# Substitutions in a nanobody against a Cellvibrionales thioesterase

The starting design was a 122-residue nanobody (VHH) that sat against a thioesterase family protein from Cellvibrionales, chiefly through its CDR2 and CDR3 loops. All structures and binding outcomes here were computational estimates, and none was measured.

Target sequence: MYSCTIRPRFNETDALGHISNTVLPSWFESARAPLFEDIIPSWTIANWPIILAHFEVDFLQQIFLGADVTITTQIQKVGNASFTVYHEAFQSNKKVAAGNAVLVFFDFKTQKTTAIPDDIRAILESNLG

Starting nanobody: QVQLQESGGGLVQPGGSLRLSCAASGFTFSDYNMSWVRQAPGEGREWVSRITSDGYITYYADSVKGRFTIARDNVKNTLYLLMDSLKSDDTAVYYCARLKGPGGRNLGGGYWGQGTQVTVSS

Folding the sequences together gives this model.
Amino acid sequence: MYSCTIRPRFNETDALGHISNTVLPSWFESARAPLFEDIIPSWTIANWPIILAHFEVDFLQQIFLGADVTITTQIQKVGNASFTVYHEAFQSNKKVAAGNAVLVFFDFKTQKTTAIPDDIRAILESNLG
Amino acid sequence: QVQLQESGGGLVQPGGSLRLSCAASGFTFSDYNMSWVRQAPGEGREWVSRITSDGYITYYADSVKGRFTIARDNVKNTLYLLMDSLKSDDTAVYYCARLKGPGGRNLGGGYWGQGTQVTVSS
């Protein structure tokens, strides 16, 4: 399981201290960084082999300015060319959002999906939650 | 020349607290993500925590989550690690590092301080 902590900012509010729901996809994207460092430790922008094919976000409770948000990330499913991550967001010990993302291995030169490499598959499968 | 100098280590009882500091010079500190890494006796290096250049996002290893807090002061060019609820397993040399890679977990490169010893013993 991976985690990060985000300090919500005033410019992320949609009114008087409620954090806009539109920040959650970006927060979940940031939460995946430790996972990507484990599976692709020497990546660069030029050789990035993964695309986001789908994501869903459930907005469960309001998120407020003034307290940190902790996001957890775990592997939910490992397919042939794709894997699914699951995210939960917590503020003040309450689950405030949850979501998932489907990530696909992709060769940008051929414009085709590729199978998950065996060494990366082993890491993903060892982290199934 | 990138220079990182840790301080604040010492001997502390289990359950105690310490604050580590890392003075940075020789680069524009506010442009870089920064990390803490530790090495226990007879073990490999273990990544502990990372903070983004502007402090917006912090990341923690599972072994320290909820007990350690990474912070930075971009005016004073200083990185901090606030350690609470210390355990014997936290005994290690702690390094301040500017690691390569976007996630700051690539321990094979980057710039490192000399380290500061933290010893947790009753």
């Amino acid at each position: 399981m991976y985690s990060c902590t985000i300090r919500p900012r005033f410019n992320e509010t949609d009114a008087l201290g409620h954090i806009s729901n539109t920040v959650l996809p970006s927060w979940f994207e940031s939460a995946r960084a430790p996972l990507f460092e484990d599976i692709i430790p020497s990546w660069t922008i030029a050789n990035w082999p993964i695309i986001l094919a789908h994501f869903e976000v459930d907005f469960l409770q309001q998120i407020f300015l003034g307290a940190d948000v902790t996001i957890t990330t775990q592997i939910q499913k490992v397919g042939n060319a794709s894997f699914t991550v699951y995210h939960e967001a917590f503020q003040s010990n309450k689950k405030v959002a949850a979501g998932n993302a489907v990530l696909v291995f992709f060769d940008f030169k051929t414009q085709k999906t590729t199978a998950i490499p065996d060494d990366i598959r082993a890491i993903l499968e060892s982290n199934l939650g | 020349q990138v220079q990182l100098q840790e301080s604040g280590g010492g001997l502390v009882q289990p359950g105690g607290s310490l604050r580590l500091s890392c003075a940075a010079s020789g680069f524009t500190f506010s442009d870089y993500n920064m990390s803490w890494v530790r090495q226990a006796p007879g073990e490999g290096r273990e990544w502990v925590s990372r903070i983004t250049s502007d402090g917006y996002i912090t990341y923690y290893a599972d072994s320290v989550k909820g007990r350690f807090t990474i912070a930075r002061d971009n005016v004073k060019n200083t990185l901090y690690l606030l350690m609470d609820s210390l355990k014997s397993d936290d005994t290690a040399v702690y390094y301040c590092a500017r690691l390569k890679g976007p996630g700051g977990r690539n321990l094979g490169g980057g710039y490192w301080g000399q380290g500061t010893q933290v010893t947790v013993s009753s």

Numbering is sequential along each chain and follows no antibody scheme. In CDR2, Asp54 formed a salt bridge with target Arg9, while Tyr56, Ile57 and Thr58 ran along the target strand spanning Ser3 to Ile6 and the loop after it. Binder Tyr59 reached from that strand to a neighbouring helix, and framework Lys65 lay against target Ser3. In CDR3, Pro102 rested on target Trp43, and Arg105 crossed target Pro34 and Glu37 to pair with Asp38.

Each design was made from the incumbent, the best design up to that point, and compared with it. All substitutions were in the binder.

## 1. Tyr56 to Phe

Changing Tyr56 to Phe in CDR2 was predicted to destabilize the complex greatly. The tyrosine had nestled among target Ile6, Arg7, Arg9 and Glu12, with a main-chain hydrogen bond to Arg7 and further hydrogen bonds to Glu12 and Trp27. The variant could not be placed reliably. Phenylalanine lacks only the hydroxyl, which suggested that this site needed a polar tip on the ring.

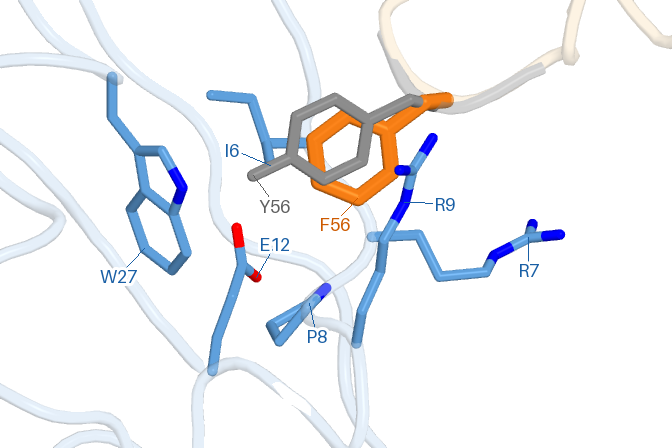
Tyr56 to Phe, with the old side chain in gray, the new one in orange and target residues, including Arg7, Glu12 and Trp27, in blue. These views use one predicted model apiece and draw its polar contacts as dashes; some don't hold up in repeat predictions, and the text doesn't count them.

## 2. Tyr56 to Phe and Tyr59 to Leu

With Tyr56 changed to Phe and its CDR2 neighbour Tyr59 to Leu, the design was predicted to bind far worse. Tyr59 had lain against target Cys4, Ala33 and Pro34 and hydrogen-bonded to the backbone of Ser30. Both hydroxyls were now gone, and no dependable binding arrangement emerged. Phe56 had been damaging alone, so the effect of leucine could not be separated.

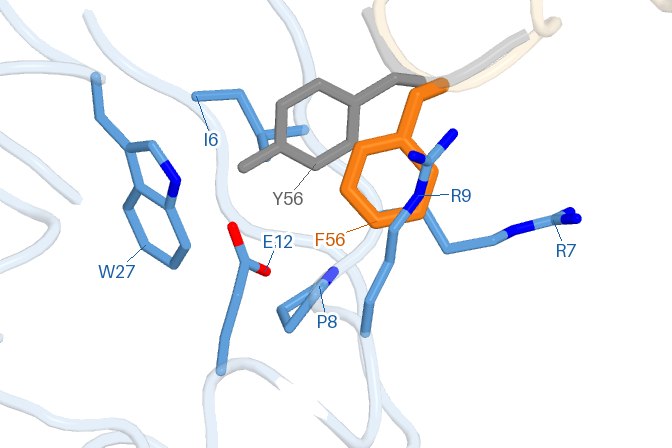
Tyr56 to Phe near target Ile6, Glu12 and Trp27, with the variant overlaid on the earlier design's pose.

## 3. Tyr56 to Trp and Gly104 to Thr

The modelled interaction became much weaker when Tyr56 to Trp was combined with Gly104 to Thr in CDR3. Gly104 had only grazed target Glu37, and the variant's contacts were uncertain. A bulkier indole probably could not reproduce the tyrosine's bonds to target Glu12 and Trp27, although the loss of a flexible glycine may also have mattered.

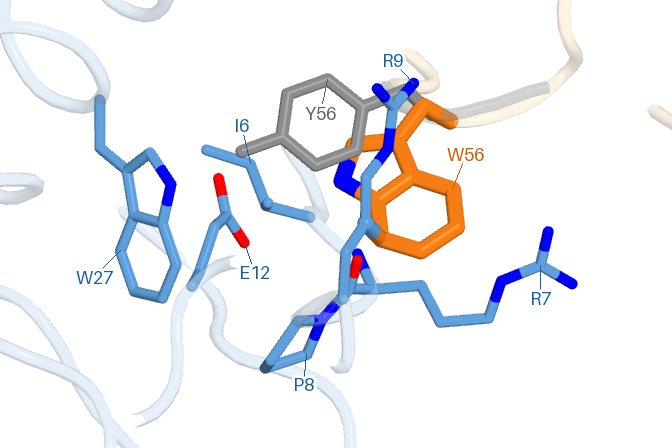
Tyr56 to Trp among target Ile6, Arg7, Arg9, Glu12 and Trp27.

## 4. Ile57 to Tyr

Ile57 to Tyr, in CDR2, was predicted to destabilize the complex severely. Isoleucine had fitted against Cys4 and Ile6 on the target strand, whereas the tyrosine design found no convincing placement. That nonpolar patch plausibly suited a compact aliphatic group and lacked room for a long aromatic one.

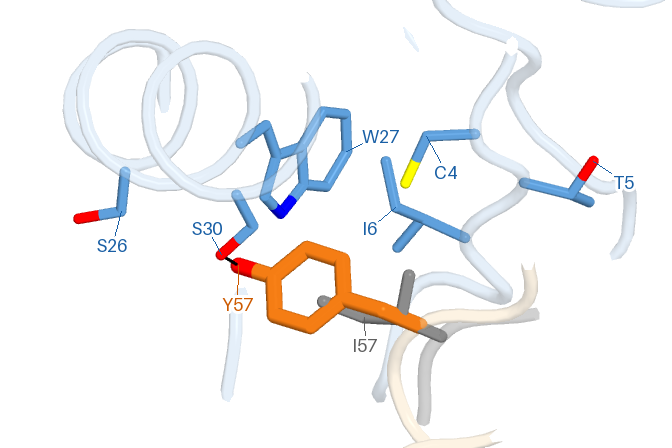
Ile57 to Tyr beside target Cys4, Ile6, Trp27 and Ser30.

## 5. Tyr59 to Asn and Pro102 to Met

A design carrying Tyr59 to Asn in CDR2 and Pro102 to Met in CDR3 was predicted to bind worse. It gave up both the ring that spanned the target's strand and helix and the proline that met target Trp43. Its position on the target was unclear, and the loss could not be assigned to either substitution.

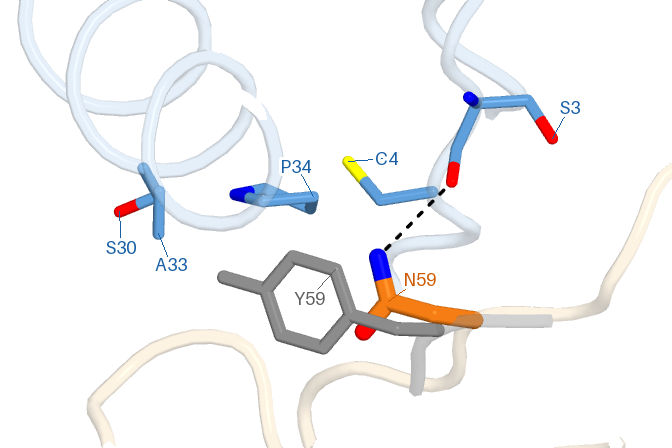
Tyr59 to Asn with target Cys4, Ser30, Ala33 and Pro34.

## 6. Tyr59 to Phe

Changing Tyr59 to Phe made the modelled interaction far weaker. Phenylalanine could in principle still cover target Cys4, Ala33 and Pro34, but its side chain could not hydrogen-bond to the Ser30 backbone. The binder no longer had a well-defined placement, suggesting that this hydroxyl helped anchor it to the helix.

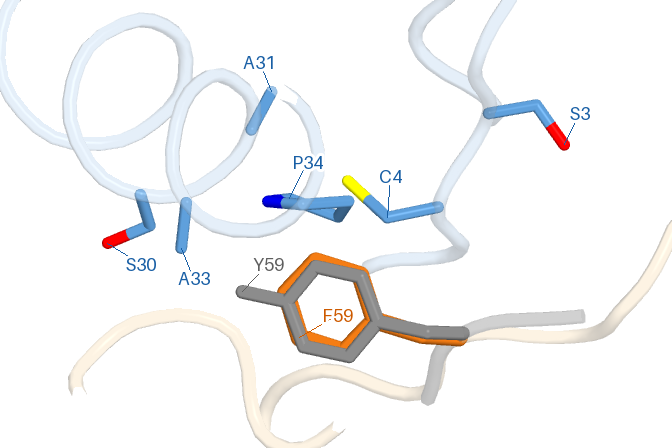
Tyr59 to Phe near target Cys4, Ser30, Ala31, Ala33 and Pro34.

## 7. Gly55 to Gln

Gly55 to Gln, in CDR2, was predicted to stabilize the complex, and this design became the incumbent. Glycine had brushed target Arg9, while glutamine made similarly light contact with target Arg7. A polar amide is a reasonable neighbour for arginine, but such faint contacts did not explain the gain.

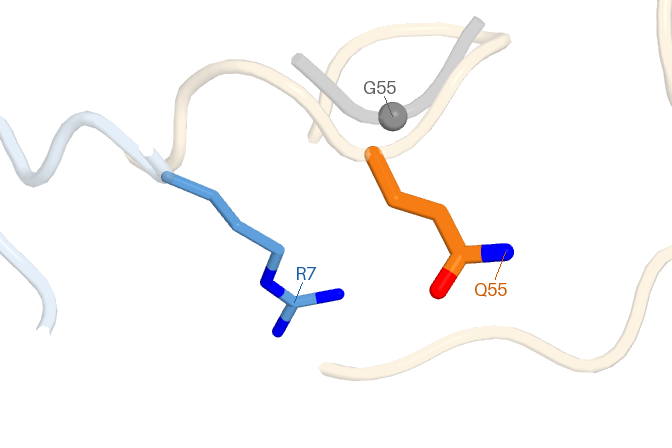
Gly55 to Gln beside target Arg7.

## 8. Asp54 to Ser

With Asp54 changed to Ser in CDR2, the nanobody was predicted to bind far worse than the Gln55 incumbent. Aspartate had paired with Arg9 in the target loop, a salt bridge that a short, neutral serine cannot make. The variant's orientation was unresolved, consistent with that charge pair helping to position CDR2.

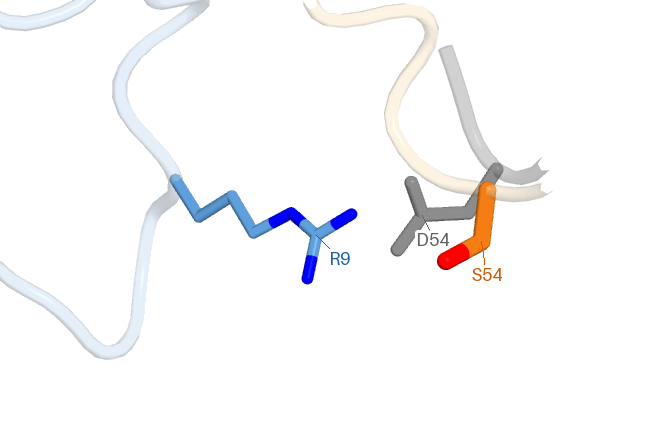
Asp54 to Ser facing target Arg9, with the variant overlaid on the earlier design's pose.

## 9. Tyr59 to Val

The substitution of Tyr59 to Val was predicted to destabilize the complex greatly. No trustworthy new contacts could be read. Valine is hydrophobic, but it was probably too short to span target Cys4 and Pro34, and it offered no polar group to the Ser30 backbone.

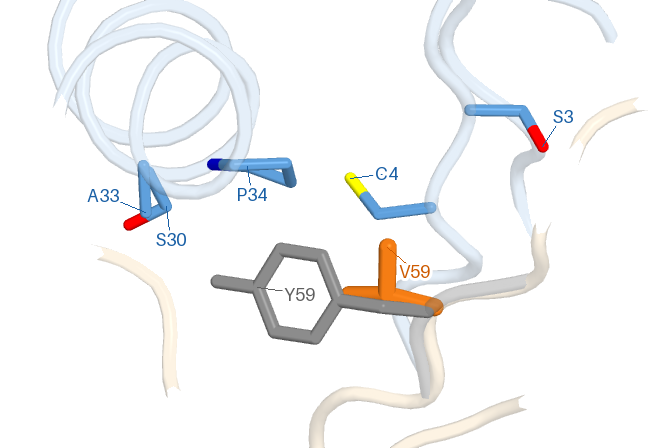
Tyr59 to Val near target Cys4, Ser30 and Pro34, with the variant overlaid on the earlier design's pose.

## 10. Tyr59 to Gln

When Tyr59 was changed to Gln, the modelled interaction weakened sharply. Glutamine can donate a hydrogen bond, as tyrosine had to target Ser30, yet the design did not settle convincingly on the target. A flexible amide apparently could not replace a hydroxyl held in position by a broad, rigid ring.

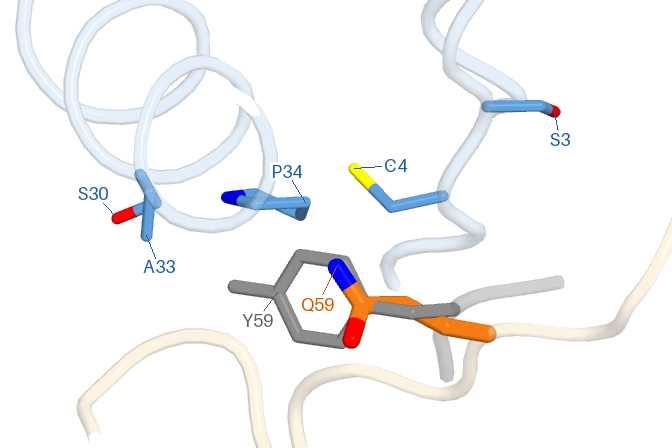
Tyr59 to Gln with target Ser3, Cys4, Ser30, Ala33 and Pro34.

## 11. Tyr59 to Asn

Tyr59 to Asn on its own gave a design predicted to bind far worse. Its placement was uncertain, but asparagine presumably lacked both the reach to target Ser30 and the surface to cover Ala33 and Pro34. The loss in design 5 had been milder, though the different incumbent meant that Met102 could not safely be credited.

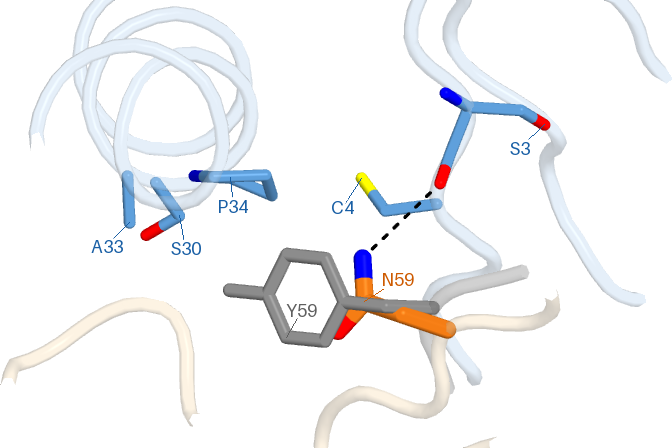
Tyr59 to Asn beside target Cys4, Ser30, Ala33 and Pro34.

## 12. Gln55 to Tyr and Gly103 to Asn

Together, Gln55 to Tyr in CDR2 and Gly103 to Asn in CDR3 were predicted to destabilize the complex severely. The old residues had only skimmed target Arg7 and Glu37, respectively, and the new ones could not be located reliably, so contacts did not account for the result. Crowding or a changed loop shape was possible at either position.

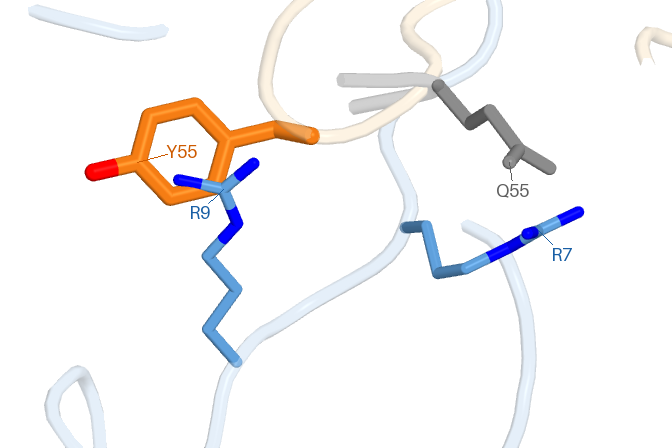
Gln55 to Tyr near target Arg7 and Arg9, with the variant overlaid on the earlier design's pose.

## 13. Thr58 to Ser

Changing Thr58 to Ser in CDR2 made the modelled interaction stronger, and Ser58 joined Gln55 in the incumbent. The main-chain hydrogen bond with target Thr5 persisted, and framework Asp62 gained a contact with target Met1. Removing threonine's methyl group may have let the binder settle more comfortably along the strand.

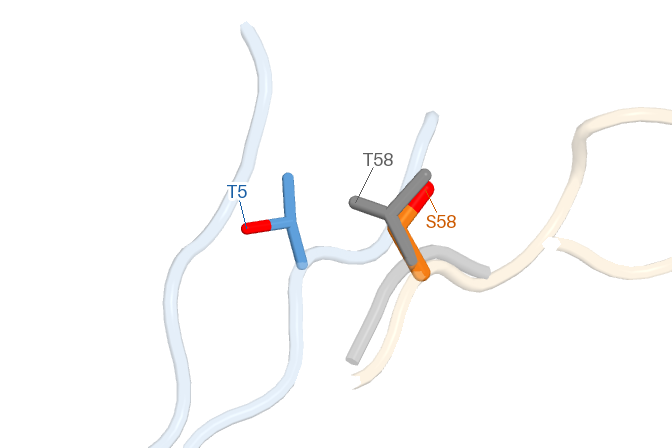
Thr58 to Ser alongside target Thr5.

## 14. Arg105 to Tyr

The design with Arg105 changed to Tyr in CDR3 was predicted to bind worse. In the incumbent, arginine formed a salt bridge with target Asp38, whereas tyrosine lay against target Pro34 and Glu37. On this acidic stretch of helix, the ring's contacts seemingly did not repay the lost positive charge.

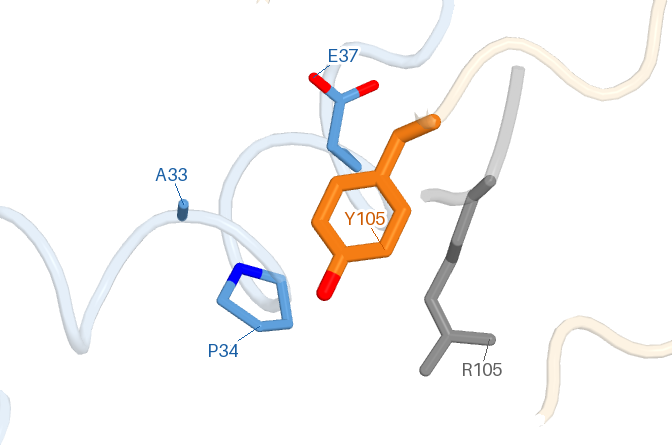
Arg105 to Tyr near target Ala33, Pro34 and Glu37, with the old binder overlaid on the new pose.

## 15. Gly104 to Tyr

Gly104 to Tyr, in CDR3, left predicted binding essentially unchanged and was not kept. Where glycine had scarcely reached target Glu37, tyrosine covered Ala33, Pro34 and Glu37. The added contact brought no clear benefit, perhaps because the loop paid a conformational price for losing glycine.

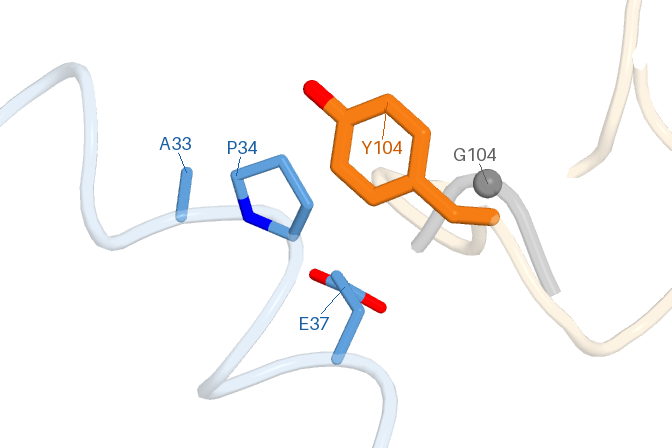
Gly104 to Tyr beside target Ala33, Pro34 and Glu37.

## 16. Gln55 to Asp and Tyr56 to Trp

Pairing Gln55 to Asp with Tyr56 to Trp in CDR2 made the modelled interaction much weaker. Glutamine had been a marginal neighbour of target Arg7, while tyrosine had bonded to target Glu12 and Trp27. The variant had no credible binding geometry. Trp56 was the likelier cause, although it was never tested alone.

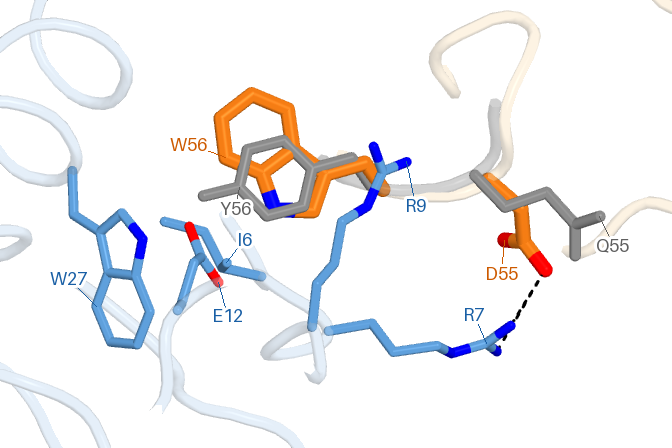
Tyr56 to Trp and Gln55 to Asp among target Ile6, Arg7, Arg9, Glu12 and Trp27.

## 17. Asp31 to Ser and Pro102 to Phe

Asp31 to Ser in CDR1, together with Pro102 to Phe in CDR3, was predicted to stabilize the complex, and both entered the incumbent. Binder position 31 had no lasting target contact before or after. Whereas Pro102 had met target Trp43, Phe102 lay across target Ala33, Pro34 and Glu37, with its backbone hydrogen-bonded to Glu37. Framework Trp47 also reached target Pro34, while binder Arg105 lost its salt bridge to Asp38. Covering the nonpolar part of the helix plausibly outweighed that loss, but neither substitution was isolated.

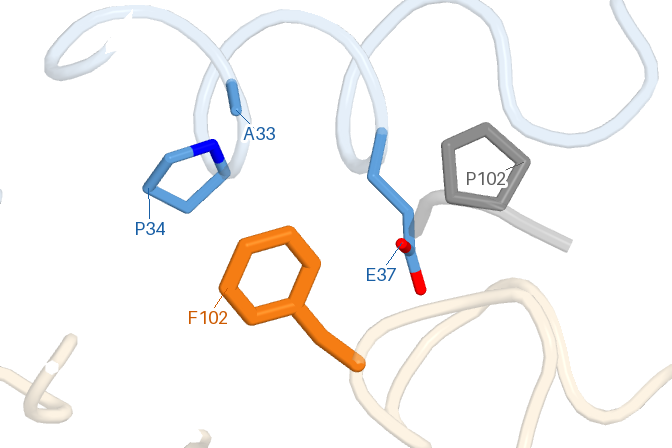
Pro102 to Phe near target Ala33, Pro34 and Glu37, with the old binder overlaid on the new pose.

## 18. Gly101 to Glu

With Gly101 changed to Glu in CDR3, the design was predicted to bind worse, so the incumbent stood. Both residues made only glancing contact with target Glu37. Binder Arg50 gained a salt bridge to that glutamate, but Trp47 lost its contact with target Pro34. The lost contact, or repulsion between the glutamates, may have outweighed the new charge pair.

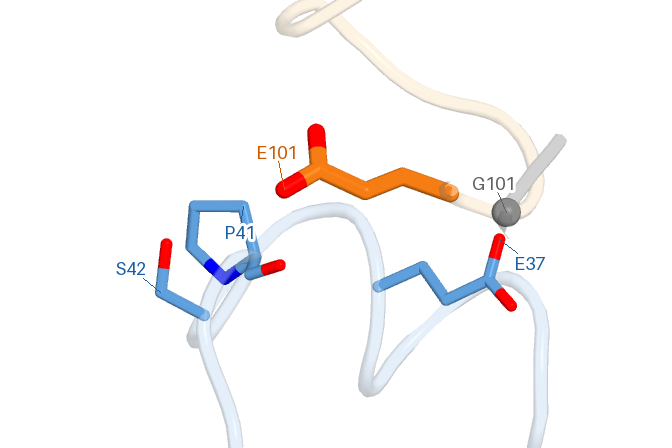
Gly101 to Glu with target Glu37, Pro41 and Ser42.

## The final design and what this target wants

Design 17 was the best overall. It carried Asp31 to Ser, Gly55 to Gln, Thr58 to Ser and Pro102 to Phe, and was predicted to bind far better than the start.

Final nanobody: QVQLQESGGGLVQPGGSLRLSCAASGFTFSSYNMSWVRQAPGEGREWVSRITSDQYISYYADSVKGRFTIARDNVKNTLYLLMDSLKSDDTAVYYCARLKGFGGRNLGGGYWGQGTQVTVSS

Its confidently modelled interface retained the original CDR2 anchors. In addition, binder Gln55 hydrogen-bonded to target Arg7, and framework Tyr60 paired its backbone with that of target Ser3. Binder Arg105 lay against target Asp38 and Pro41 and hydrogen-bonded to the Asp38 backbone.

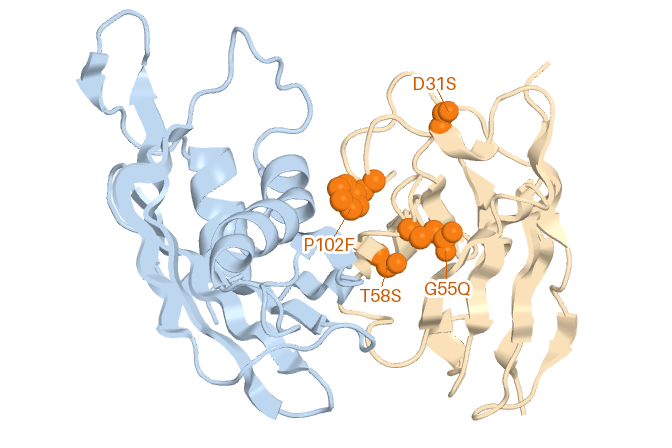
The whole final complex, with the target in pale blue, the binder in pale orange and side chains that differ from the start as orange spheres.

The predictions favored a binder whose CDR2 carried the interface, pairing backbone to backbone with the target strand. They favored an acidic residue at position 54 for target Arg9, tyrosine at 56 for target Glu12 and Trp27, a compact hydrophobe at 57 for target Cys4 and Ile6, and tyrosine at 59 to reach the helix at target Ser30. Around this core they preferred glutamine to glycine at 55, serine to threonine at 58 and arginine to tyrosine at 105. Phenylalanine at 102, lying over target Ala33 and Pro34, was favored in company with binder Ser31.

The predictions argued against removing either tyrosine hydroxyl, shortening the side chain at 59, neutralizing binder Asp54, putting a bulky ring at 57 or placing an acid at 101 beside target Glu37. An extra contact or salt bridge was not by itself enough to improve predicted binding.